Mutations in a nanobody designed against an archease domain-containing protein

The target was an archease domain-containing protein from Candidatus Altarchaeales.

Target sequence: MEKFKFIDHISDLQFVAYGKTLNELFENCACAMFEGMMSEINVEEKFECSGNLISENLTDLLHDFLNELLFIFETEHRVFKKFIVDIKKNGNYNLNFIAAGDKSENYIVDVGIKGITYHGLSVEKKEIRGENFWEANVLCDI

Starting nanobody, numbered sequentially along the chain: DVQLVESGGGLVQPGGSLRLSCAASESISRFNFMAWYRQGPGEQRELVAVIWNNGGTKYADSVKGRFTISRDNAKNMVYLLMSNLRPEDTAVYYCNRSLLGPWGQGTQVTVSS

Here is the predicted structure of the unmutated complex.
């Protein structure tokens, strides 16, 4: 199963991501977002950050997660390559993450993402041949 | 910089249990997460388990259901309870507050067949 694929879009950056678990799905969405911004994907792991997010539903959780990473990119000048995500539901969804990468100045950022939109944003559990997987559709405003 | 000392390793038979300990020189409540890693003979170091300061945990697929990470903030200790041990769990085990190092000496776990 591929991790993600980019979708041709007239004015924005769109991808569909996949995961066998929610954790993998969110990790793959984060990877797709940064790979969509850069022509070079061999980012070194020299700096790390971590955080926690809470949301009532998975689409809000994904929206907030990707925008948090964008905020860190914009304010701390970091690009990320490796993500470790843990999502648990106890009433609300609780997401813990660790992200590792490098200073953005060491890389060429070709595409500026202004934010993650709610347009077409989805997180769905799907089943093929009795096996479950997760799929997300994401539109990044550029 | 914080000092982390791993202990509790040893020789154990398949199916056995061990509890590894990680003693910190500073309050571990200040760290966003703590983790256990391992490196087997001729292998790269791999993540085994993570515990976040809010109590969330994550495990490598190879140890899920057999290992439990925990922490005791009052004692500045992180633990890895390993049960149903297998020969492939043989490795030097390291704890860390970072994915990137630096690494301590670790504690050797040997599961003899």
């Amino acid at each position: 199963m591929e991790k993600f694929k980019f979708i041709d879009h007239i004015s924005d950056l769109q991808f569909v991501a996949y995961g066998k678990t929610l954790n993998e799905l969110f990790e793959n969405c984060a990877c797709a977002m940064f790979e969509g911004m850069m022509s070079e994907i061999n980012v070194e792991e020299k700096f790390e950050c971590s955080g926690n997010l809470i949301s009532e539903n998975l689409t809000d959780l994904l929206h907030d997660f990707l925008n948090e990473l964008l905020f860190i990119f914009e304010t701390e000048h970091r690009v990320f390559k490796k993500f470790i995500v843990d999502i648990k539901k106890n009433g609300n969804y609780n997401l813990n993450f660790i992200a590792a990468g490098d200073k953005s100045e060491n890389y060429i950022v070709d595409v500026g993402i202004k934010g993650i939109t709610y347009h077409g944003l989805s997180v769905e559990k799907k089943e093929i041949r009795g096996e479950n997987f997760w799929e997300a559709n994401v539109l990044c405003d550029i | 910089d914080v000092q982390l000392v791993e202990s509790g390793g040893g020789l154990v038979q398949p199916g056995g249990s061990l509890r590894l300990s990680c003693a910190a020189s500073e309050s571990i409540s200040r760290f966003n997460f703590m983790a256990w890693y391992r490196q087997g003979p001729g292998e790269q170091r791999e993540l085994v388990a993570v515990i976040w300061n809010n109590g969330g945990t994550k495990y490598a697929d190879s140890v899920k259901g057999r290992f439990t990470i925990s922490r005791d903030n009052a004692k500045n200790m992180v633990y890895l309870l390993m049960s149903n041990l297998r020969p492939e769990d043989t490795a030097v085990y390291y704890c860390n507050r970072s994915l990137l190092g630096p690494w301590g000496q670790g504690t050797q776990v040997t599961v003899s067949s």

Every structure and binding outcome described here came from computational prediction, not from measurement.

The first variant carried W52F in CDR2, where the tryptophan lay across target I84, D86, N96, F97 and I98. It was predicted to bind worse than its parent, the starting design, and was dropped. The smaller ring still reached target D86, N96 and I98 but not I84 or F97, and binder K58 lost touch with target D86. Reduced coverage of the target's strands may have been the cost in this parent.

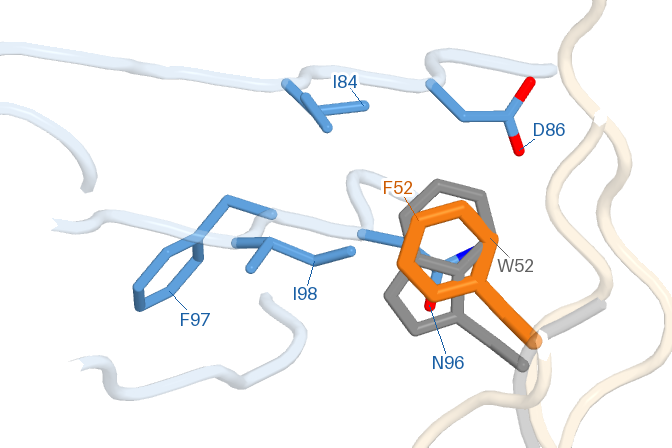
W52F with target I84, D86, N96, F97 and I98, showing the old side chain in gray, the new one in orange and target residues in blue. These views use one predicted model apiece and draw its polar contacts as dashes; the text counts only contacts that most of the models share.

F31L/S98G changed a CDR1 phenylalanine with no persistent target contact and a CDR3 serine hydrogen-bonded to target E48. Predicted binding was reduced, and the parent was kept. Binder L31 also stayed off the target, while G98 only grazed target E48. Loss of the serine hydroxyl was a plausible cause, although the mutations were not separated.

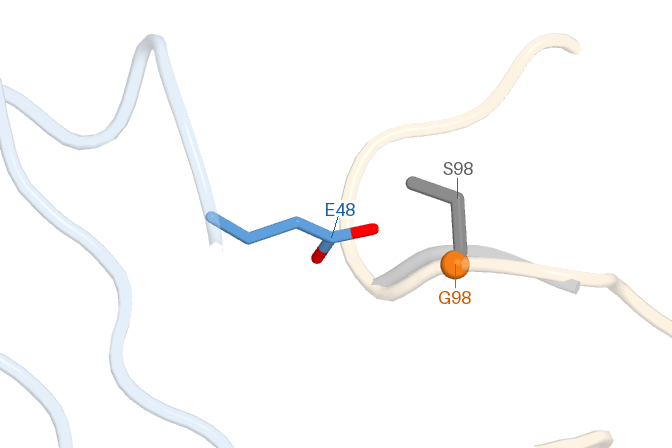
S98G beside target E48.

G56T added a side chain to a CDR2 glycine that had only brushed target N96. The mutation was computed to be strongly unfavorable and was discarded. The variant could not be placed reliably on the target, so its contacts offered no explanation. Threonine branches next to the backbone and may have strained the loop.

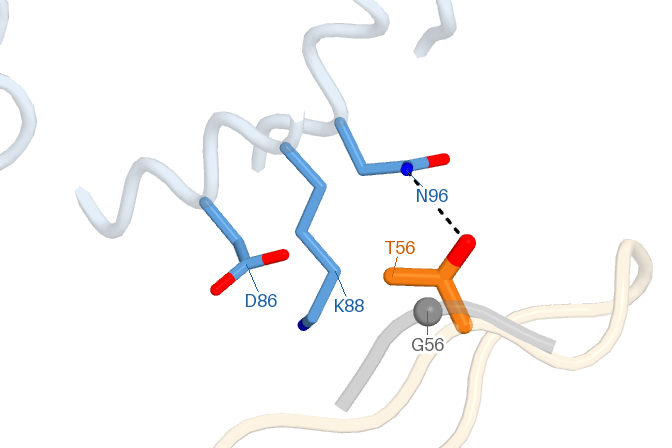
G56T with target D86, K88 and N96.

In F33I/K58R, the CDR1 phenylalanine had rested on target S50 and I98. The CDR2 lysine had formed a salt bridge with target E27, touched I84 and D86, and hydrogen-bonded to the V85 backbone. Predicted binding was essentially unchanged, and the parent stayed. Binder I33 touched only target I98. Binder R58 preserved the salt bridge and backbone bond but leaned on target N23 instead of I84 and D86. The mutations may have been individually neutral or may have offset each other.

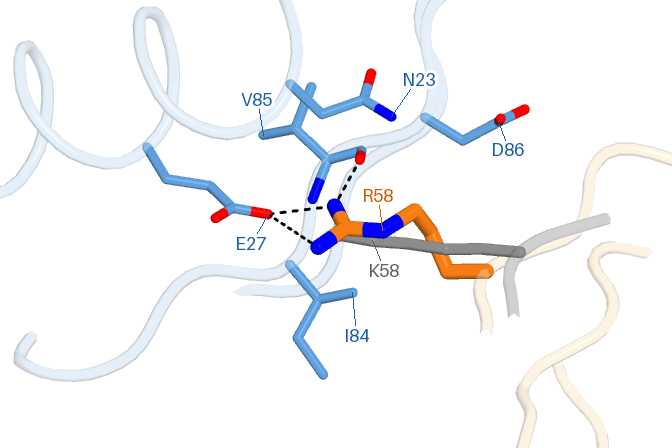
K58R with target N23, E27, I84, V85 and D86.

W52K put a flexible, charged side chain in place of the tryptophan spanning target I84 through I98 on neighboring strands. This variant was predicted to bind far worse and was set aside. No dependable binding arrangement emerged. Lysine probably could not replace the flat ring, and its charge would be costly to bury near target I98.

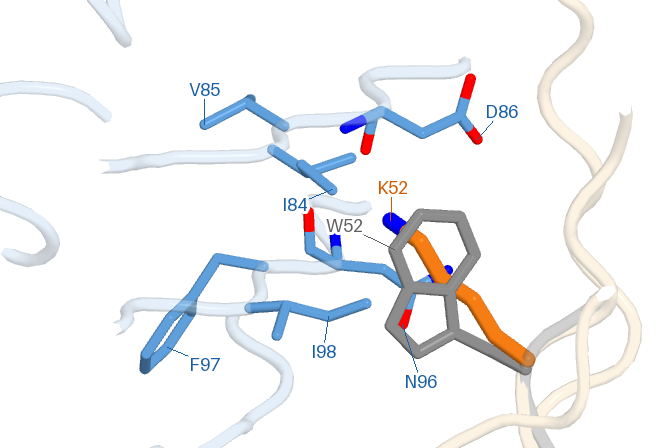
W52K, laid onto the parent's pose, with target I84, V85, D86, N96, F97 and I98.

G56D/T57I altered adjacent CDR2 residues, the glycine at the edge of target N96 and a threonine whose backbone hydrogen-bonded to target K88. Predicted binding was improved, and this variant became the parent. Binder D56 hydrogen-bonded to target N94 and N96 despite lying near the like charge of D86, and binder I57 retained the backbone bond. Binder W52 lost contact with target F97, as did binder K58 with target I84. The new hydrogen bonds may have helped, but neither mutation was tested alone.

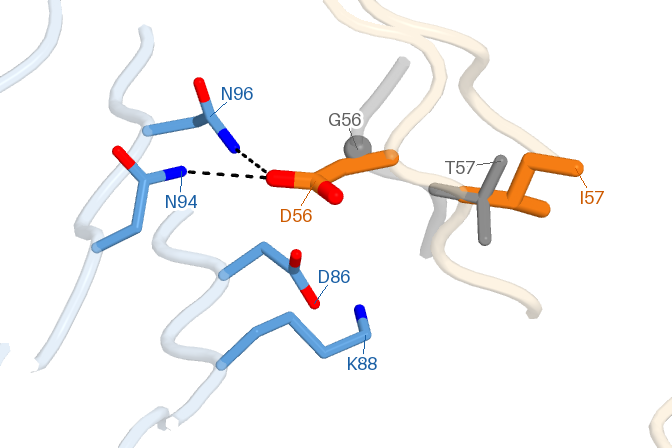
G56D/T57I with target D86, K88, N94 and N96.

F33Y added a hydroxyl to the CDR1 ring that sat against target S50 and I98. The mutation was computed to be favorable and was carried forward. Tyrosine kept those contacts and also reached target E48, touching it and forming a hydrogen bond. The gain probably came from giving the carboxylate a donor without sacrificing the ring's packing.

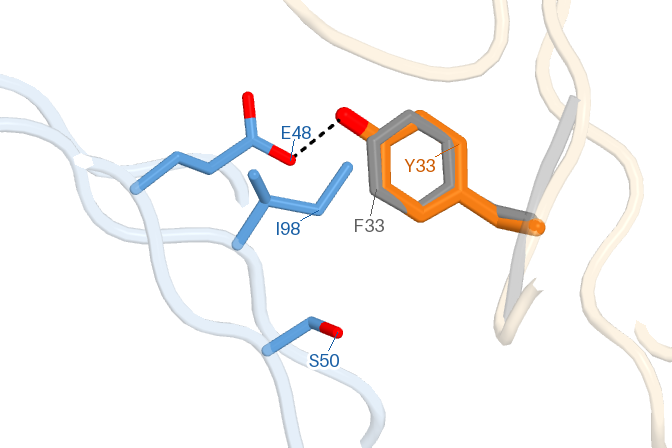
F33Y with target E48, S50 and I98.

N54Y replaced a CDR2 asparagine hydrogen-bonded to target N96. The variant was predicted to bind worse than the parent and was not kept. The tyrosine lay against target N52 and made no bond to N96, suggesting that the new packing did not make up for a well-placed amide.

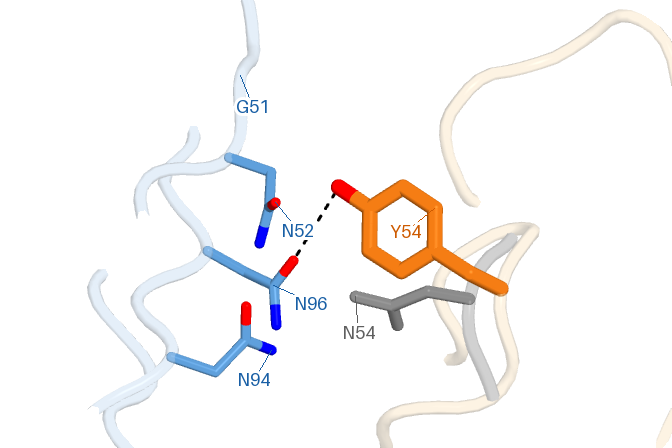
N54Y with target G51, N52, N94 and N96.

Y33F/N54D removed the hydroxyl bonded to target E48 and made an acid of the asparagine bonded to target N96. Predicted binding was sharply reduced, leaving the parent in place. Binder F33 touched only target S50 and I98, while binder D54 hydrogen-bonded to target N94 and N96. Binder D56 gave up target N94, moved against D86 and formed a salt bridge with K88. Undoing F33Y presumably explained part of the loss, and a further negative charge near binder D56 and target D86 may have added to it.

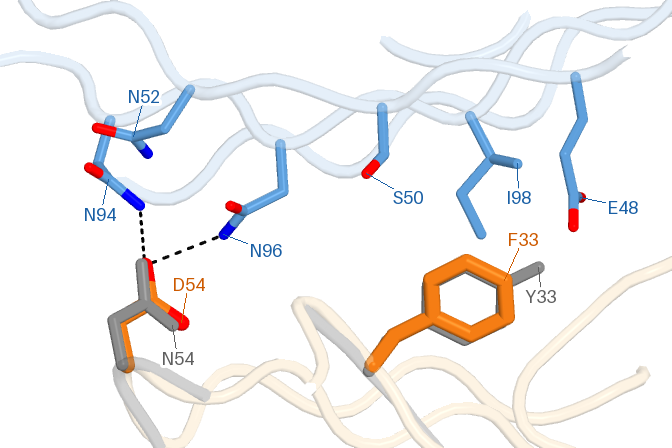
Y33F/N54D with target E48, S50, N52, N94, N96 and I98.

W52I substituted a branched aliphatic residue for the tryptophan, which now contacted target D86, N96 and I98. It was computed to be highly unfavorable and was rejected. The prediction did not settle on a trustworthy complex. Together with W52K, this suggested that the site called for an aromatic face and that hydrophobicity alone was not enough.

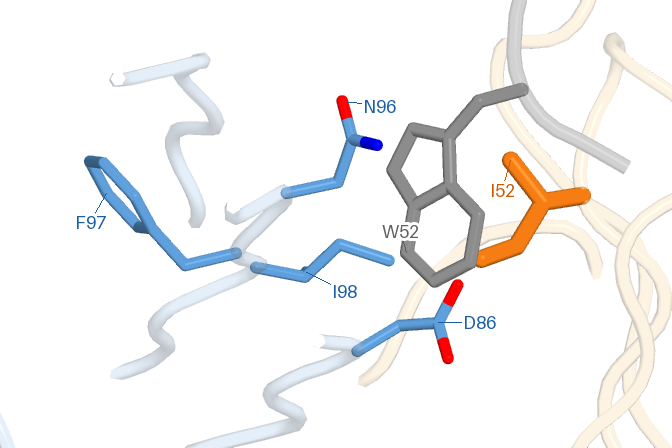
W52I with target D86, N96, F97 and I98.

N54D/S98G changed the CDR2 asparagine bonded to target N96 and the CDR3 serine bonded to target E48. The variant was predicted to bind much worse, so the parent remained. Its position on the target was too uncertain for contacts to be assigned. Each mutation had already appeared in an unfavorable pair, but neither was examined alone, so their shares of the loss were unknown.

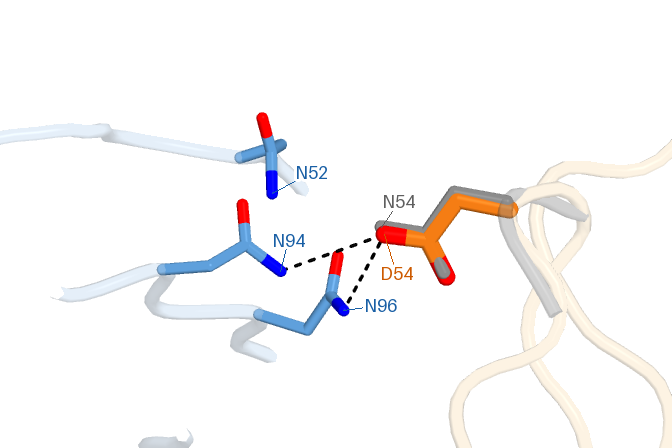
N54D with target N52, N94 and N96.

D56Y exchanged the CDR2 aspartate, bonded to target N94 and N96 and close to D86, for a large aromatic residue. Predicted binding was reduced, and the mutation was dropped. Tyrosine rested on target K88 and N94 and hydrogen-bonded to N94, but lost N96. Although the like-charge pairing was gone, the bulky ring may have suited this polar patch less well than a short side chain.

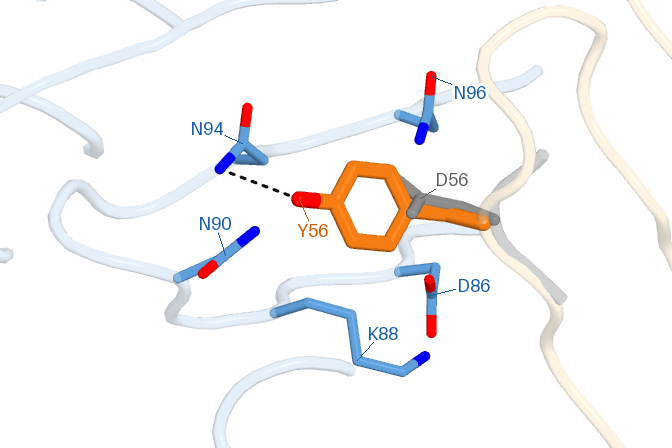
D56Y with target D86, K88, N90, N94 and N96.

K58L removed the CDR2 lysine whose contacts included a salt bridge with target E27, a hydrogen bond to the V85 backbone and packing against D86. The variant was predicted to bind better and became the new parent. Leucine simply lay against target D86, with neither polar interaction. The contacts did not explain the gain. Possibly the lysine's bonds had not repaid the cost of immobilizing and partly desolvating a long, charged side chain.

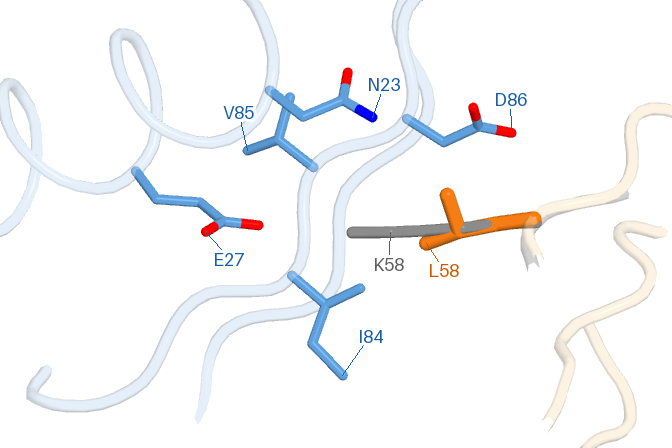
K58L with target N23, E27, I84, V85 and D86.

D56N neutralized the aspartate that bonded to target N94 and N96 next to D86. Predicted binding was about the same, and the aspartate was retained. Binder N56 lay against target K88 without the former hydrogen bonds, while binder N54 picked up a bond to target N94. That bond and relief of charge repulsion may have balanced what was lost.

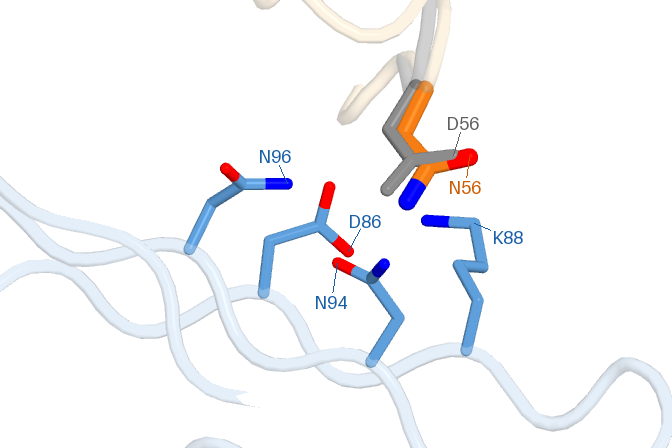
D56N with target D86, K88, N94 and N96.

L99R/L100Y replaced adjacent CDR3 leucines. Binder L99 had touched target I84 and I98 and bonded through its backbone to E48, while binder L100 had lain along target E45, K46, F47 and E48. The pair was computed to be strongly unfavorable and was not adopted. Arginine kept the backbone bond and formed a salt bridge with target E45, but left both isoleucines and approached the like charge of K82. Tyrosine hydrogen-bonded to target E45 and touched E45, E48 and A100, losing K46 and F47. The new polar bonds apparently could not replace the leucines' packing, though either mutation could have dominated.

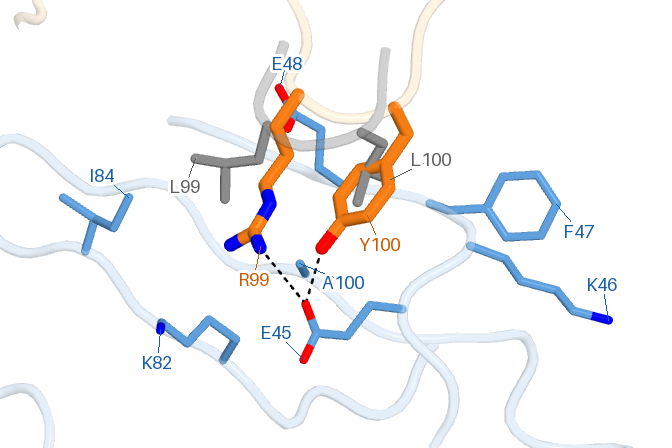
L99R/L100Y with target E45, K46, F47, E48, K82, I84 and A100.

W52F/D56N combined changes to the tryptophan over target D86, N96 and I98 and the aspartate bonded to target N94 and N96. Predicted binding was little changed, and the parent was kept. Phenylalanine preserved the tryptophan's contacts, and binder N56 again touched target K88. Binder N54 gained a bond to target N94, and binder L100 lost touch with target E48. Because D56N alone was neutral, W52F seemed to cost little here, unlike in the starting design, perhaps because the tryptophan no longer reached target I84 or F97 anyway.

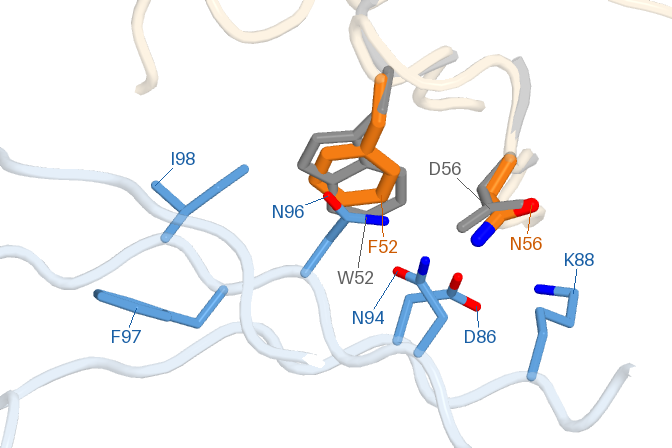
W52F/D56N with target D86, K88, N94, N96, F97 and I98.

L100N placed a polar amide where the CDR3 leucine ran along target E45 to E48. The variant was predicted to bind far worse and was discarded. Asparagine touched only target E45, hydrogen-bonding to its backbone. This single mutation implied that nonpolar contact along the stretch containing target F47 was worth much more than the added bond.

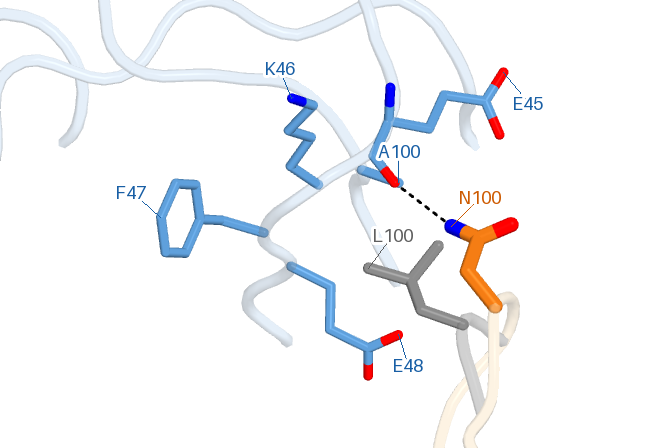
L100N with target E45, K46, F47, E48 and A100.

D56S shortened the aspartate that bonded to target N94 and N96 and sat near D86. The mutation was computed to be roughly neutral, and the parent stood. Serine hydrogen-bonded to target D86 and K88 instead, suggesting that small polar residues could find comparable alternative partners here.

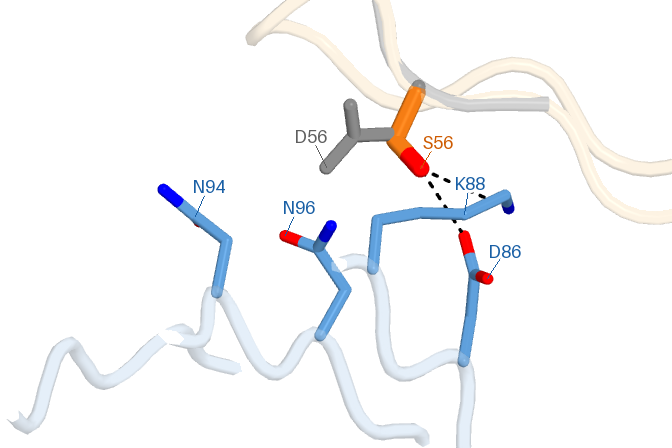
D56S with target D86, K88, N94 and N96.

The best design overall carried F33Y/G56D/T57I/K58L. It was predicted to bind far better than the starting nanobody, with a confidently modelled interface.

Final sequence: DVQLVESGGGLVQPGGSLRLSCAASESISRFNYMAWYRQGPGEQRELVAVIWNNGDILYADSVKGRFTISRDNAKNMVYLLMSNLRPEDTAVYYCNRSLLGPWGQGTQVTVSS

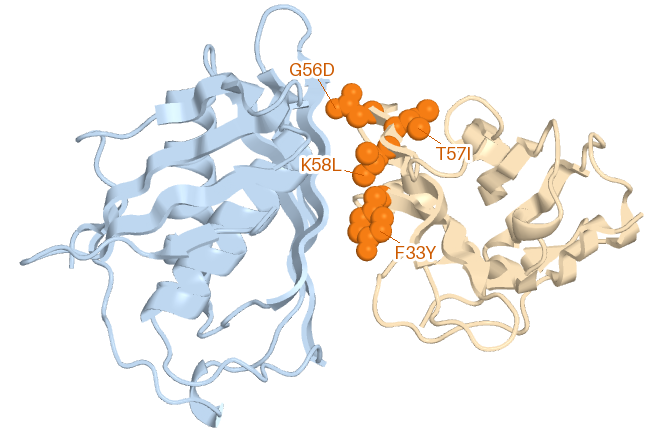
The whole final complex, with the target in pale blue, the binder in pale orange and side chains that differ from the start as orange spheres.

The predictions favored a binder that covered the target's exposed strands with aromatic and aliphatic side chains. Binder position 52 needed an aromatic ring over target D86, N96 and I98, with tryptophan the safer choice and phenylalanine tolerated in a later background. Tyrosine was preferred at binder 33, where it packed against target S50 and I98 and bonded to E48. Leucine suited binder 99 against target I84 and I98, binder 100 along target E45 to E48, and binder 58 against target D86, where a salt bridge to E27 was dispensable. Framework L47 also touched target I84, but was never varied.

Around this packing, the favored design had short polar residues, with binder N32 bonded to target S50, binder N54 to target N96 and binder S98 to target E48. Backbone bonds joined binder I57 to target K88 and binder L99 to target E48. With I57 present, binder 56 accepted aspartate, asparagine or serine about equally. The predictions argued against lysine or isoleucine at binder 52, tyrosine at 54 or 56, threonine at 56 in the starting background, and asparagine at 100. N54D, S98G and L99R/L100Y also looked best avoided, although that evidence came only from paired mutations.